User: What surface does this minibinder cover on its target, a CBS domain-containing protein from Phaeodactylibacter?

Target: MITSTVAVSDIMTRNVLFAKPGQAFAEIARLFAEMDIHHLPVTDEDGKLIGIISANDVMRGFSRRLFNSPDGSIPLDQSLTVADLMTSNPVYLTPANSIQKAAELFARHRIQCLPVVEGTKVAGIITTRDLVKHFAGI

Starting binder: SQAADDALDPGETNYEQAQAIKRYKKRQRELKKEIEELLKSDKITKRERKALEFSLIMAKFVIKNKKIAKKTARILVLTAEKVIRIVRQ

Backbone model:
Amino acid sequence: MITSTVAVSDIMTRNVLFAKPGQAFAEIARLFAEMDIHHLPVTDEDGKLIGIISANDVMRGFSRRLFNSPDGSIPLDQSLTVADLMTSNPVYLTPANSIQKAAELFARHRIQCLPVVEGTKVAGIITTRDLVKHFAGI
Amino acid sequence: SQAADDALDPGETNYEQAQAIKRYKKRQRELKKEIEELLKSDKITKRERKALEFSLIMAKFVIKNKKIAKKTARILVLTAEKVIRIVRQ
Repeated sequence: MITSTVAVSDIMTRNVLFAKPGQAFAEIARLFAEMDIHHLPVTDEDGKLIGIISANDVMRGFSRRLFNSPDGSIPLDQSLTVADLMTSNPVYLTPANSIQKAAELFARHRIQCLPVVEGTKVAGIITTRDLVKHFAGI
Repeated sequence: SQAADDALDPGETNYEQAQAIKRYKKRQRELKKEIEELLKSDKITKRERKALEFSLIMAKFVIKNKKIAKKTARILVLTAEKVIRIVRQ
């Protein structure tokens, strides 16, 4: 079967905010609460993709610390970082991959967001919402 | 995690999940008001103020997130309740 190929790069979001592995989770939590974003790629100093972190990861990380505290203290120190909460070595796409490939990965891995990587660097992100918008013609 | 967290509990319908989320959002709006009132006090410690401020971030996230997972909405309500309880002791 031959289909007209729409590449991931044709519909992906290019202006991507990033997190760094050493960032405190509170900094990232504020970003997620204030902006209409749900995932951030995590990059090293060279811009290489090393992880992905979700709003759920951040919010639940604080809860887990609070409920596991033996003395009832509030765990607000800087010890919990993006690296502690992120998914390392995430599934990703290249810009030239088809949106059909993206759909397959979304379904196979039960995920909603995929980083798009060119060489070693993040070129963008694509979400299940991006695919829905594309097929709906919005 | 990359994985979606919106799975149904065994025997749960989509309607029941949505209703539970609606109840958690309603509760979180109530807790947000309590947090805002506590933040007006000058008698709370710096540590307590930071915890209340973070709980306010969590509350806004639960209320505004149209796709929040039931499990996340639940645990963030419980977390806000616990922070408030600690501060009021």

Reply: Binder helices 3 and 4 cover a largely hydrophobic patch around target Met59, Phe62 and Phe67, while helix 1 reaches target Arg60. Every structure and binding effect described here is computed rather than measured. Each mutant is made from the best design so far, called the template.

User: Binder Thr79, in helix 4, touches target Phe62 and hydrogen-bonds to Ser63. Would Thr79 to Ile give a stronger or weaker binder?

Reply: Much weaker, by prediction, with no reliable pose. In this template, the hydroxyl's bond to target Ser63 may matter.

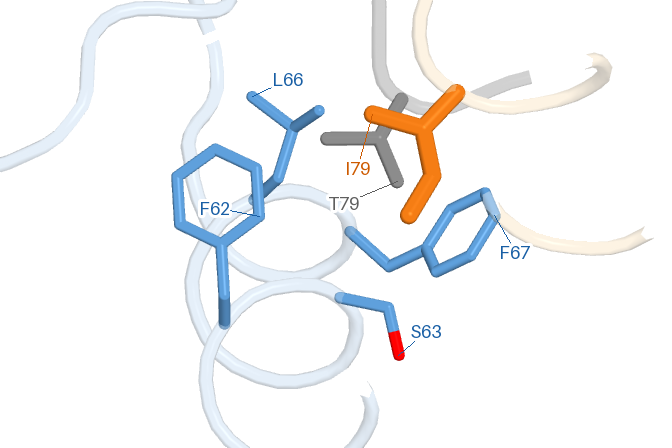
Thr79 to Ile, with the old side chain gray, the new one orange, and target Phe62, Ser63, Leu66 and Phe67 blue. Here and below, any dashes link polar atoms that lie close in one sampled model; the discussion ignores those that don't recur across predictions.

User: Binder Asp6 grazes target Gln112, and binder Ile86 rests on target Ile74. Is binding worse after Asp6 to Thr with Ile86 to Tyr?

Reply: Yes, it is predicted to be worse. The pose is uncertain, and neither mutation can be blamed alone.

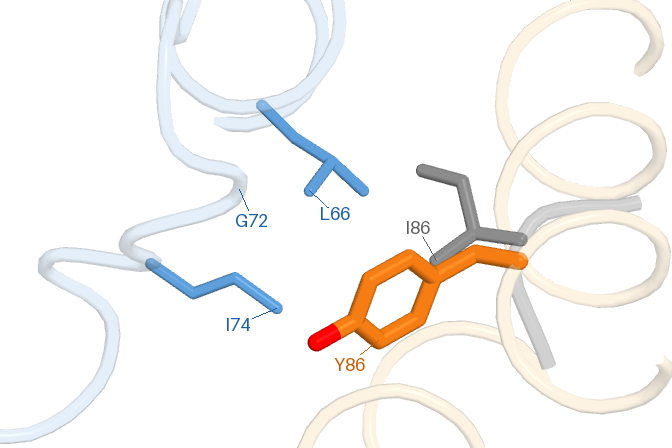
Ile86 to Tyr, with target Leu66, Gly72 and Ile74.

User: Back beside target Phe62 and Ser63, is Thr79 to Tyr worth synthesizing for tighter binding?

Reply: No, it is expected to bind worse. No dependable pose emerges; the large ring probably cannot put its hydroxyl where threonine does.

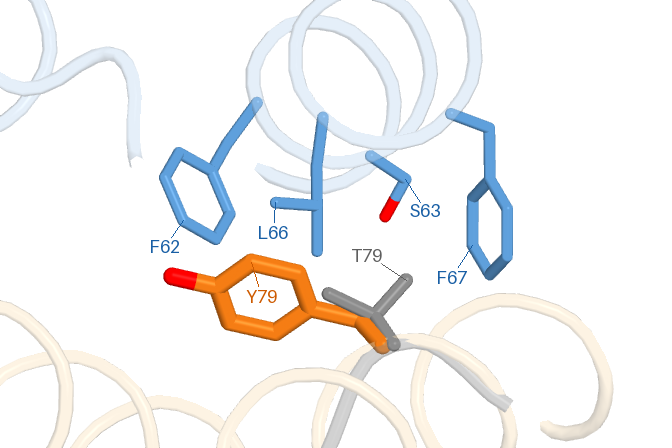
Thr79 to Tyr laid onto the template's pose, with target Phe62, Ser63 and Phe67.

User: Binder Asp5 forms a salt bridge with target Arg60, and binder Phe54 contacts target Phe25, Ala29 and Phe62. What do Asp5 to Arg and Phe54 to Ser do together?

Reply: Predicted binding becomes much weaker, without a settled pose. Charge repulsion, lost aromatic packing or both could be responsible.

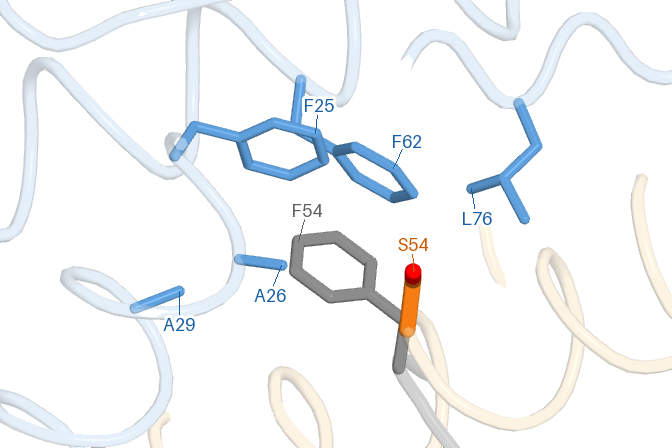
Phe54 to Ser, with target Phe25, Ala29 and Phe62.

User: Binder Phe61, in helix 3, touches target Ala33, Ala55 and Met59, and binder loop residue Lys67 lies near target Arg129. Stronger or weaker with Phe61 to Leu and Lys67 to Thr?

Reply: Stronger in the predictions, so this becomes the template. The pose shifts: Leu61 meets target Phe32, Ala33 and Met59, and Thr67 hydrogen-bonds to target Asn56. Binder Lys64 and Asn65 gain hydrogen bonds, while the binder's N-terminus loses contacts. Better fit and relief of repulsion may both contribute.

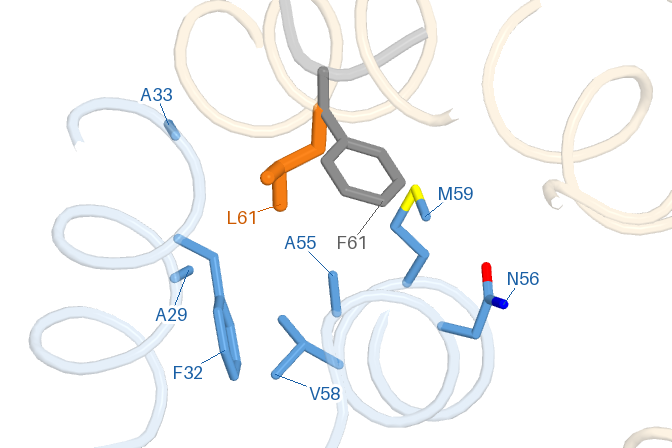
Phe61 to Leu, with target Phe32, Ala33 and Met59.

User: Binder Lys50, in helix 3, brushes target Leu76 and Gln78. Is Lys50 to Arg worse than the template?

Reply: No, modelled binding is about the same, and the template stays. Arginine keeps the charge and only skims target Leu76.

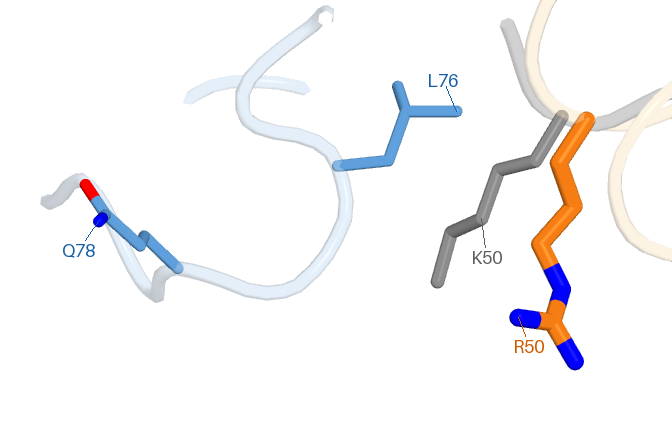
Lys50 to Arg, with target Leu76 and Gln78.

User: Binder Leu61 nestles against target Phe32, Ala33 and Met59. Is Leu61 to Ser worth making?

Reply: No, it is predicted to bind far worse, with no clear placement. Serine is probably too small and polar for this hydrophobic spot.

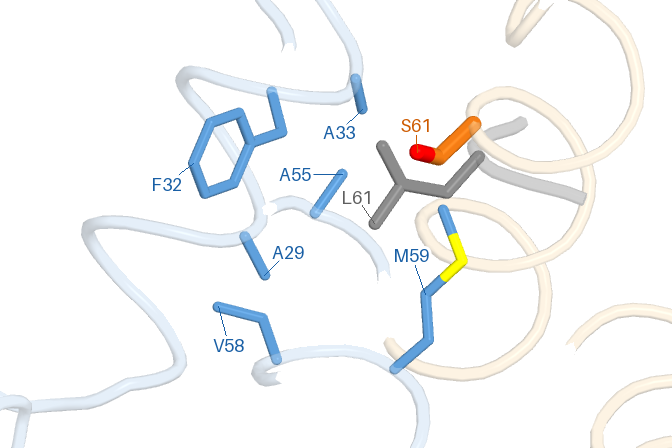
Leu61 to Ser, with target Phe32, Ala33 and Met59.

User: Binder Ile75, in helix 4, lies against target Ser63 and Phe67. What consequence does Ile75 to Arg have?

Reply: Computed binding becomes stronger, and the mutation is kept. Arg75 sits near target Arg64, a like charge, so the contacts do not explain the gain.

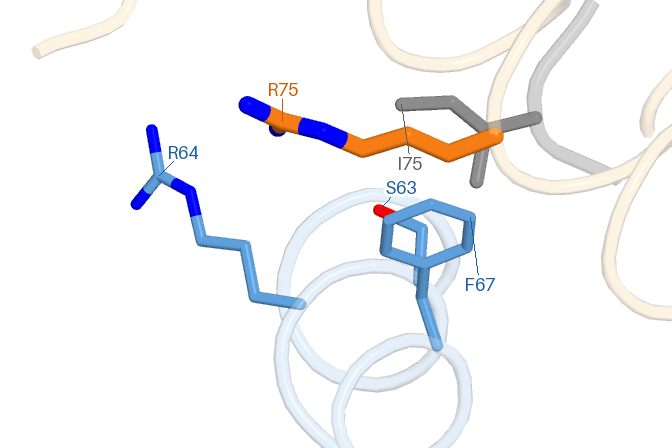
Ile75 to Arg, with target Ser63, Arg64 and Phe67.

User: Binder Lys64, in helix 3, hydrogen-bonds to the backbone of target Phe32 and Met35. Would you call Lys64 to Phe stronger or weaker?

Reply: Much weaker, as modelled. Phenylalanine finds no lasting contact. The lost bonds need not be the cause, since a bulky nonpolar ring may itself suit this position poorly.

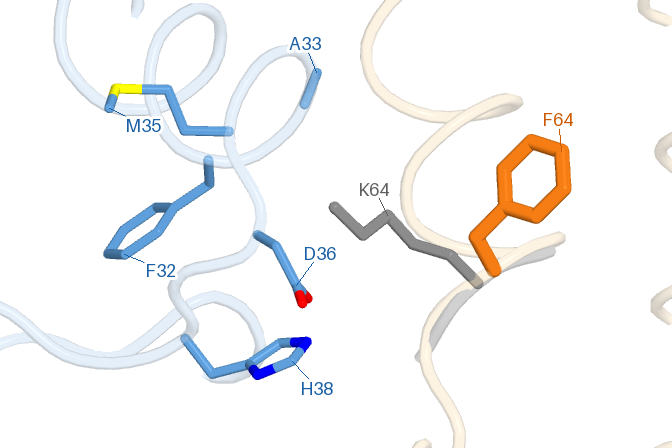
Lys64 to Phe, with target Phe32, Met35 and Asp36.

User: Binder Thr79 now leans on target Leu66. Does Thr79 to Ile make this template worse?

Reply: No, it is predicted to bind better and is carried forward. Ile79 contacts target Phe62, Ser63, Leu66 and Phe67. Threonine has no bond to target Ser63 in this template, so isoleucine plausibly adds packing without the earlier cost. A mutation's effect depends on its surroundings.

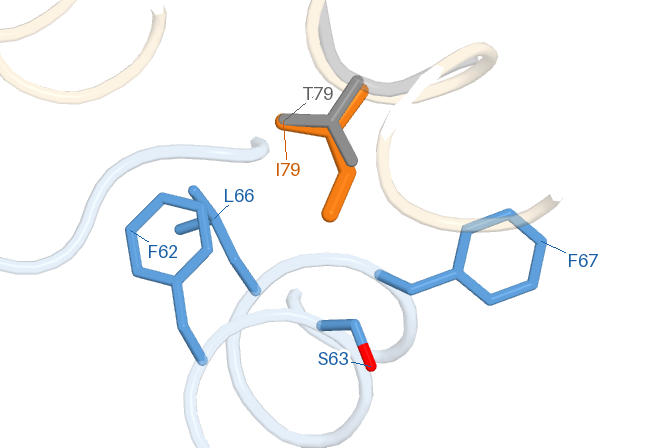
Thr79 to Ile, with target Phe62, Ser63, Leu66 and Phe67.

User: Binder Lys50 now just reaches target Asp77. Is Lys50 to Ile worth synthesizing?

Reply: No, expected binding is far worse. Isoleucine holds no steady contact. A charged side chain may be preferable here, though so faint a contact hardly explains the drop.

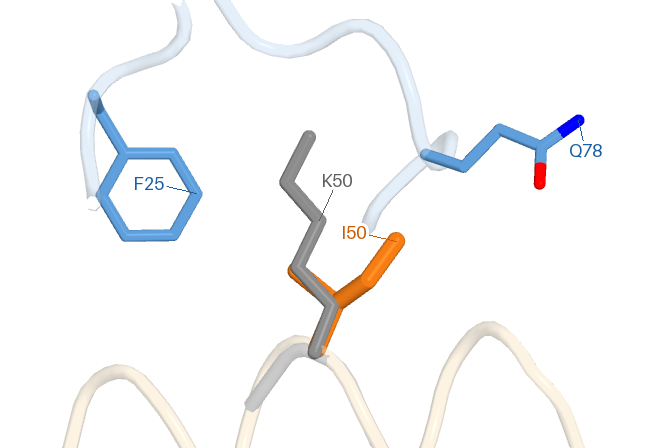
Lys50 to Ile, with the old binder laid onto the new pose beside target Phe25 and Gln78.

User: In binder helix 1, Gln2 grazes target Asn56 and Arg60, and Asp5 pairs with target Arg60 and Arg64. What follows from Gln2 to Glu with Asp5 to Glu?

Reply: Predicted binding is essentially unchanged, so the template stays. Glu2 approaches the like charge of target Asp57, while Glu5 touches both arginines and keeps the salt bridge to target Arg64, which may suffice.

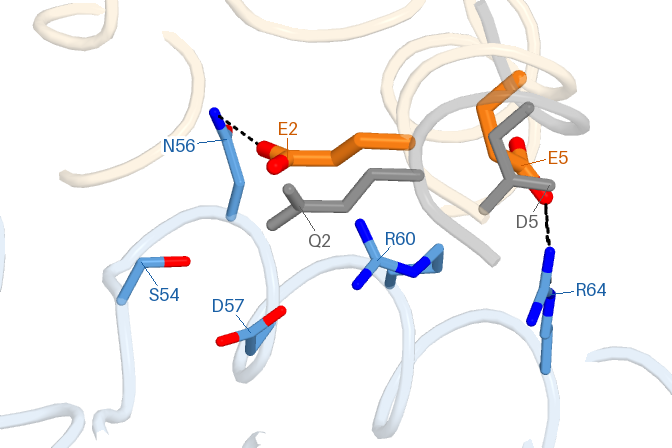
Gln2 to Glu and Asp5 to Glu, with target Asp57, Arg60 and Arg64.

User: Binder Gln2 still grazes target Asn56 and Arg60; binder Thr72 and, faintly, Val62 touch target Met59. Stronger or weaker with Gln2 to Arg, Val62 to Trp and Thr72 to Gln?

Reply: Far weaker, by prediction. Arg2 meets the like charge of target Arg60, Trp62 rests on target Met59, and Gln72 hydrogen-bonds to target Ser63 and the Met59 backbone. Binder Ile68 loses that methionine. Repulsion or crowding could be responsible, but the mutations cannot be separated.

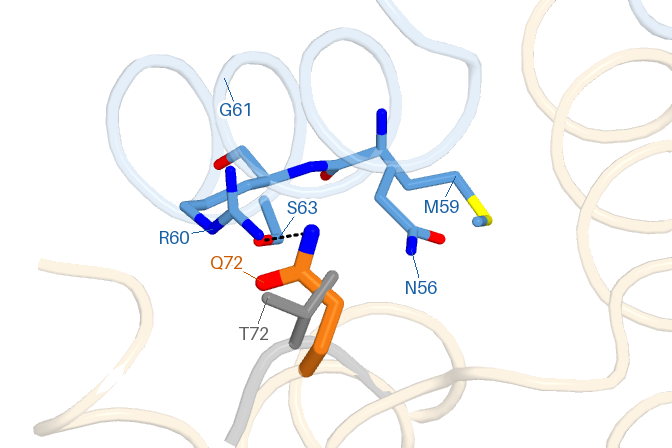
Thr72 to Gln, with target Met59, Arg60 and Ser63.

User: At that same helix 4 contact with target Met59, is Thr72 to Tyr alone worse than the template?

Reply: Yes, modelled binding is far worse. Tyr72 touches target Met59 and Arg60, and binder Arg75 gains a bond to target Ser63. However, binder Asp5 loses its bridge to target Arg64, and binder Asn65 loses target Asn56 and Met59, suggesting that the ring disturbs the surrounding fit.

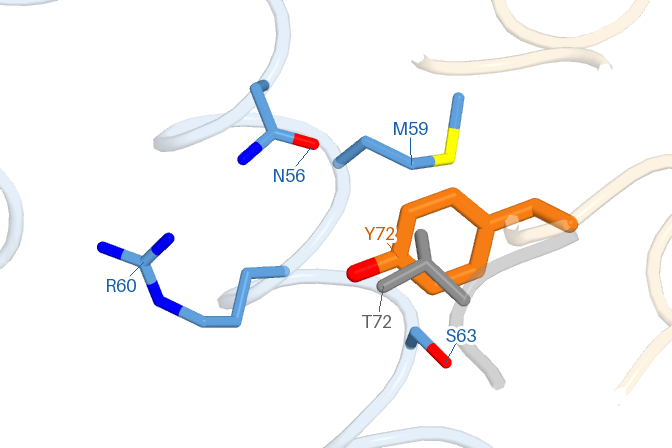
Thr72 to Tyr, with target Asn56, Met59 and Arg60.

User: Binder Ile57 touches target Ala29 and Arg30; binder Leu76, target Met59, Phe62 and Ser63; and binder Leu78, target Phe67. Is a mutant with Ile57 to Gln, Leu76 to Ser and Leu78 to Trp worth making?

Reply: No, it is expected to bind far worse. The pose shifts, with Gln57 keeping the same partners, Trp78 adding target Ser63 and Leu66, and Ser76 retaining only target Met59. Binder Phe54 also loses contacts. Reduced hydrophobic packing is a possible cause, though no single mutation is isolated.

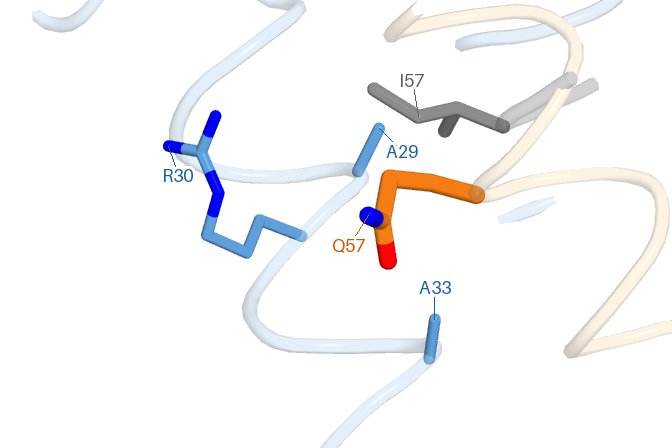
Ile57 to Gln, with target Ala29, Arg30 and Ala33.

User: Binder Leu61 still meets target Phe32, Ala33 and Met59. What does the reversal, Leu61 to Phe, do?

Reply: Computed binding becomes much weaker, with no trustworthy pose. Since serine also fares badly, this spot seems to need a medium-sized hydrophobic side chain.

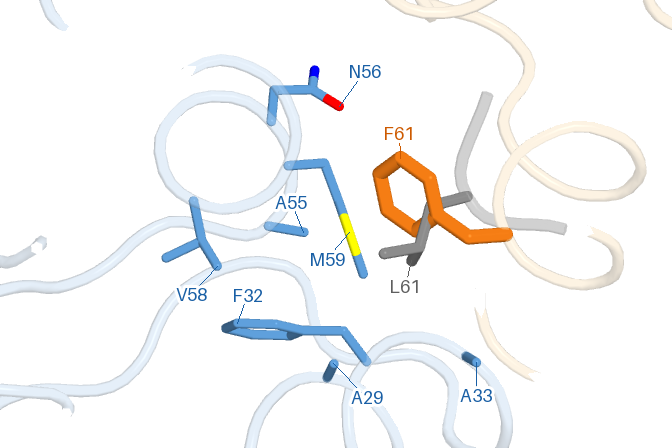
Leu61 to Phe, with target Phe32, Ala33 and Met59.

User: Binder Ala3 and Arg47 lack steady contacts, while binder loop residue Asn65 hydrogen-bonds to target Asn56 and touches Met59. Stronger or weaker with Ala3 to Glu, Arg47 to Glu and Asn65 to Ser?

Reply: Stronger, the predictions say, and all three join the template. Glu3 brushes target Arg110, Glu47 rests on target Ile74, and Ser65 only skims target Asn56 and Met59. Binder Ile86 gains target Ser73. Added negative charge or packing against that target loop may help, but the credit cannot be divided.

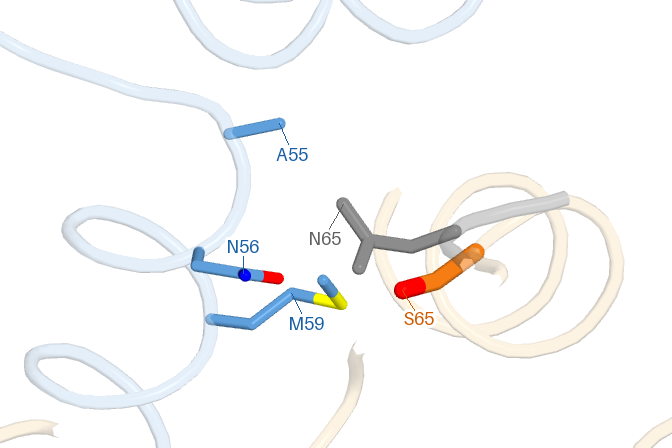
Asn65 to Ser, with target Ala55, Asn56 and Met59.

User: Binder Val62 grazes target Met59, while binder Lys82 bonds to the backbone of target Ser69 and Pro70 and touches Pro75. Is binding worse after Val62 to Tyr with Lys82 to Val?

Reply: Yes, far worse in the model. Tyr62 scarcely reaches target Met59, Val82 has no stable partner, and binder Ile79 loses target Phe67. Losing lysine's hold on the loop may matter, though tyrosine could contribute.

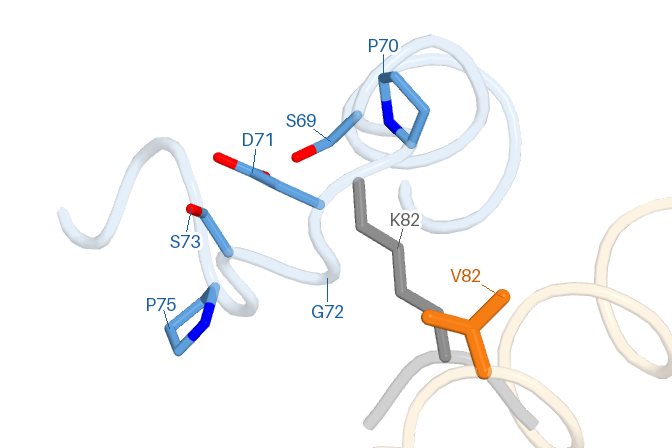
Lys82 to Val, with target Ser69, Pro70 and Pro75.

User: Binder Lys64 still bonds to the backbone of target Phe32 and Met35. Is Lys64 to Asn worth synthesizing for tighter binding?

Reply: Probably not; predicted binding looks unchanged, and lysine stays. Asparagine makes no persistent contact, so those bonds appear dispensable, and phenylalanine's penalty more likely reflects its bulk or nonpolar character.

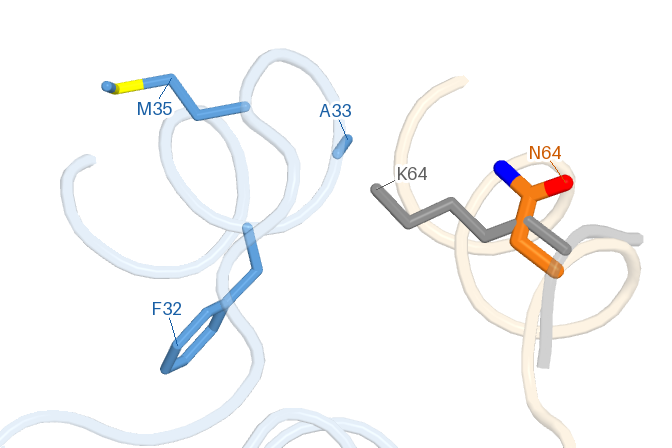
Lys64 to Asn, with target Phe32, Ala33 and Met35.

User: Which design is best overall?

Reply: The current template, predicted to bind far better than the start. It carries Ala3 to Glu, Arg47 to Glu, Phe61 to Leu, Asn65 to Ser, Lys67 to Thr, Ile75 to Arg and Thr79 to Ile.

Final binder: SQEADDALDPGETNYEQAQAIKRYKKRQRELKKEIEELLKSDKITKEERKALEFSLIMAKLVIKSKTIAKKTARRLVLIAEKVIRIVRQ

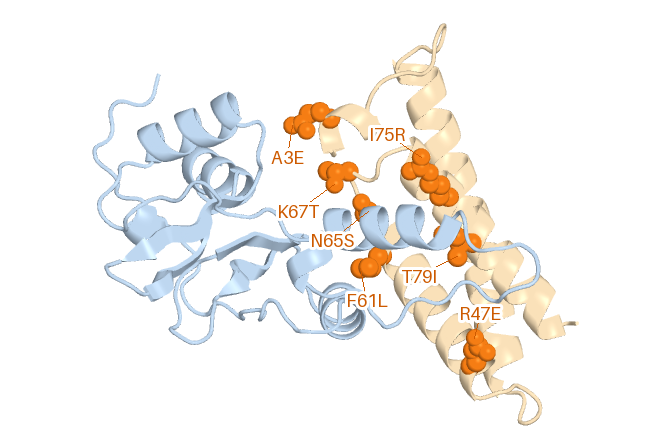
The final complex, with the target pale blue, the binder pale orange and side chains that differ from the start as orange spheres.

User: What does this target want from a binder?

Reply: The predictions favor a hydrophobic face, built from binder Phe54, Ile57, Met58, Leu61, Leu76 and Ile79, over target Ala29, Phe32, Met59, Phe62 and Phe67. The clearest preferences are leucine at binder position 61 and isoleucine at 79, the latter only once threonine's hydrogen bond is absent.

Around that face, they favor polar binder residues: an acid at 5 facing target Arg60 and Arg64, arginine at 75, lysine or arginine at 50, and lysine or asparagine at 64. Binder Thr67 and Lys82 supply hydrogen bonds, though their separate value is untested. The predictions argue against serine or phenylalanine at binder position 61, bulk at 72, and hydrophobic replacements at 50 or 64.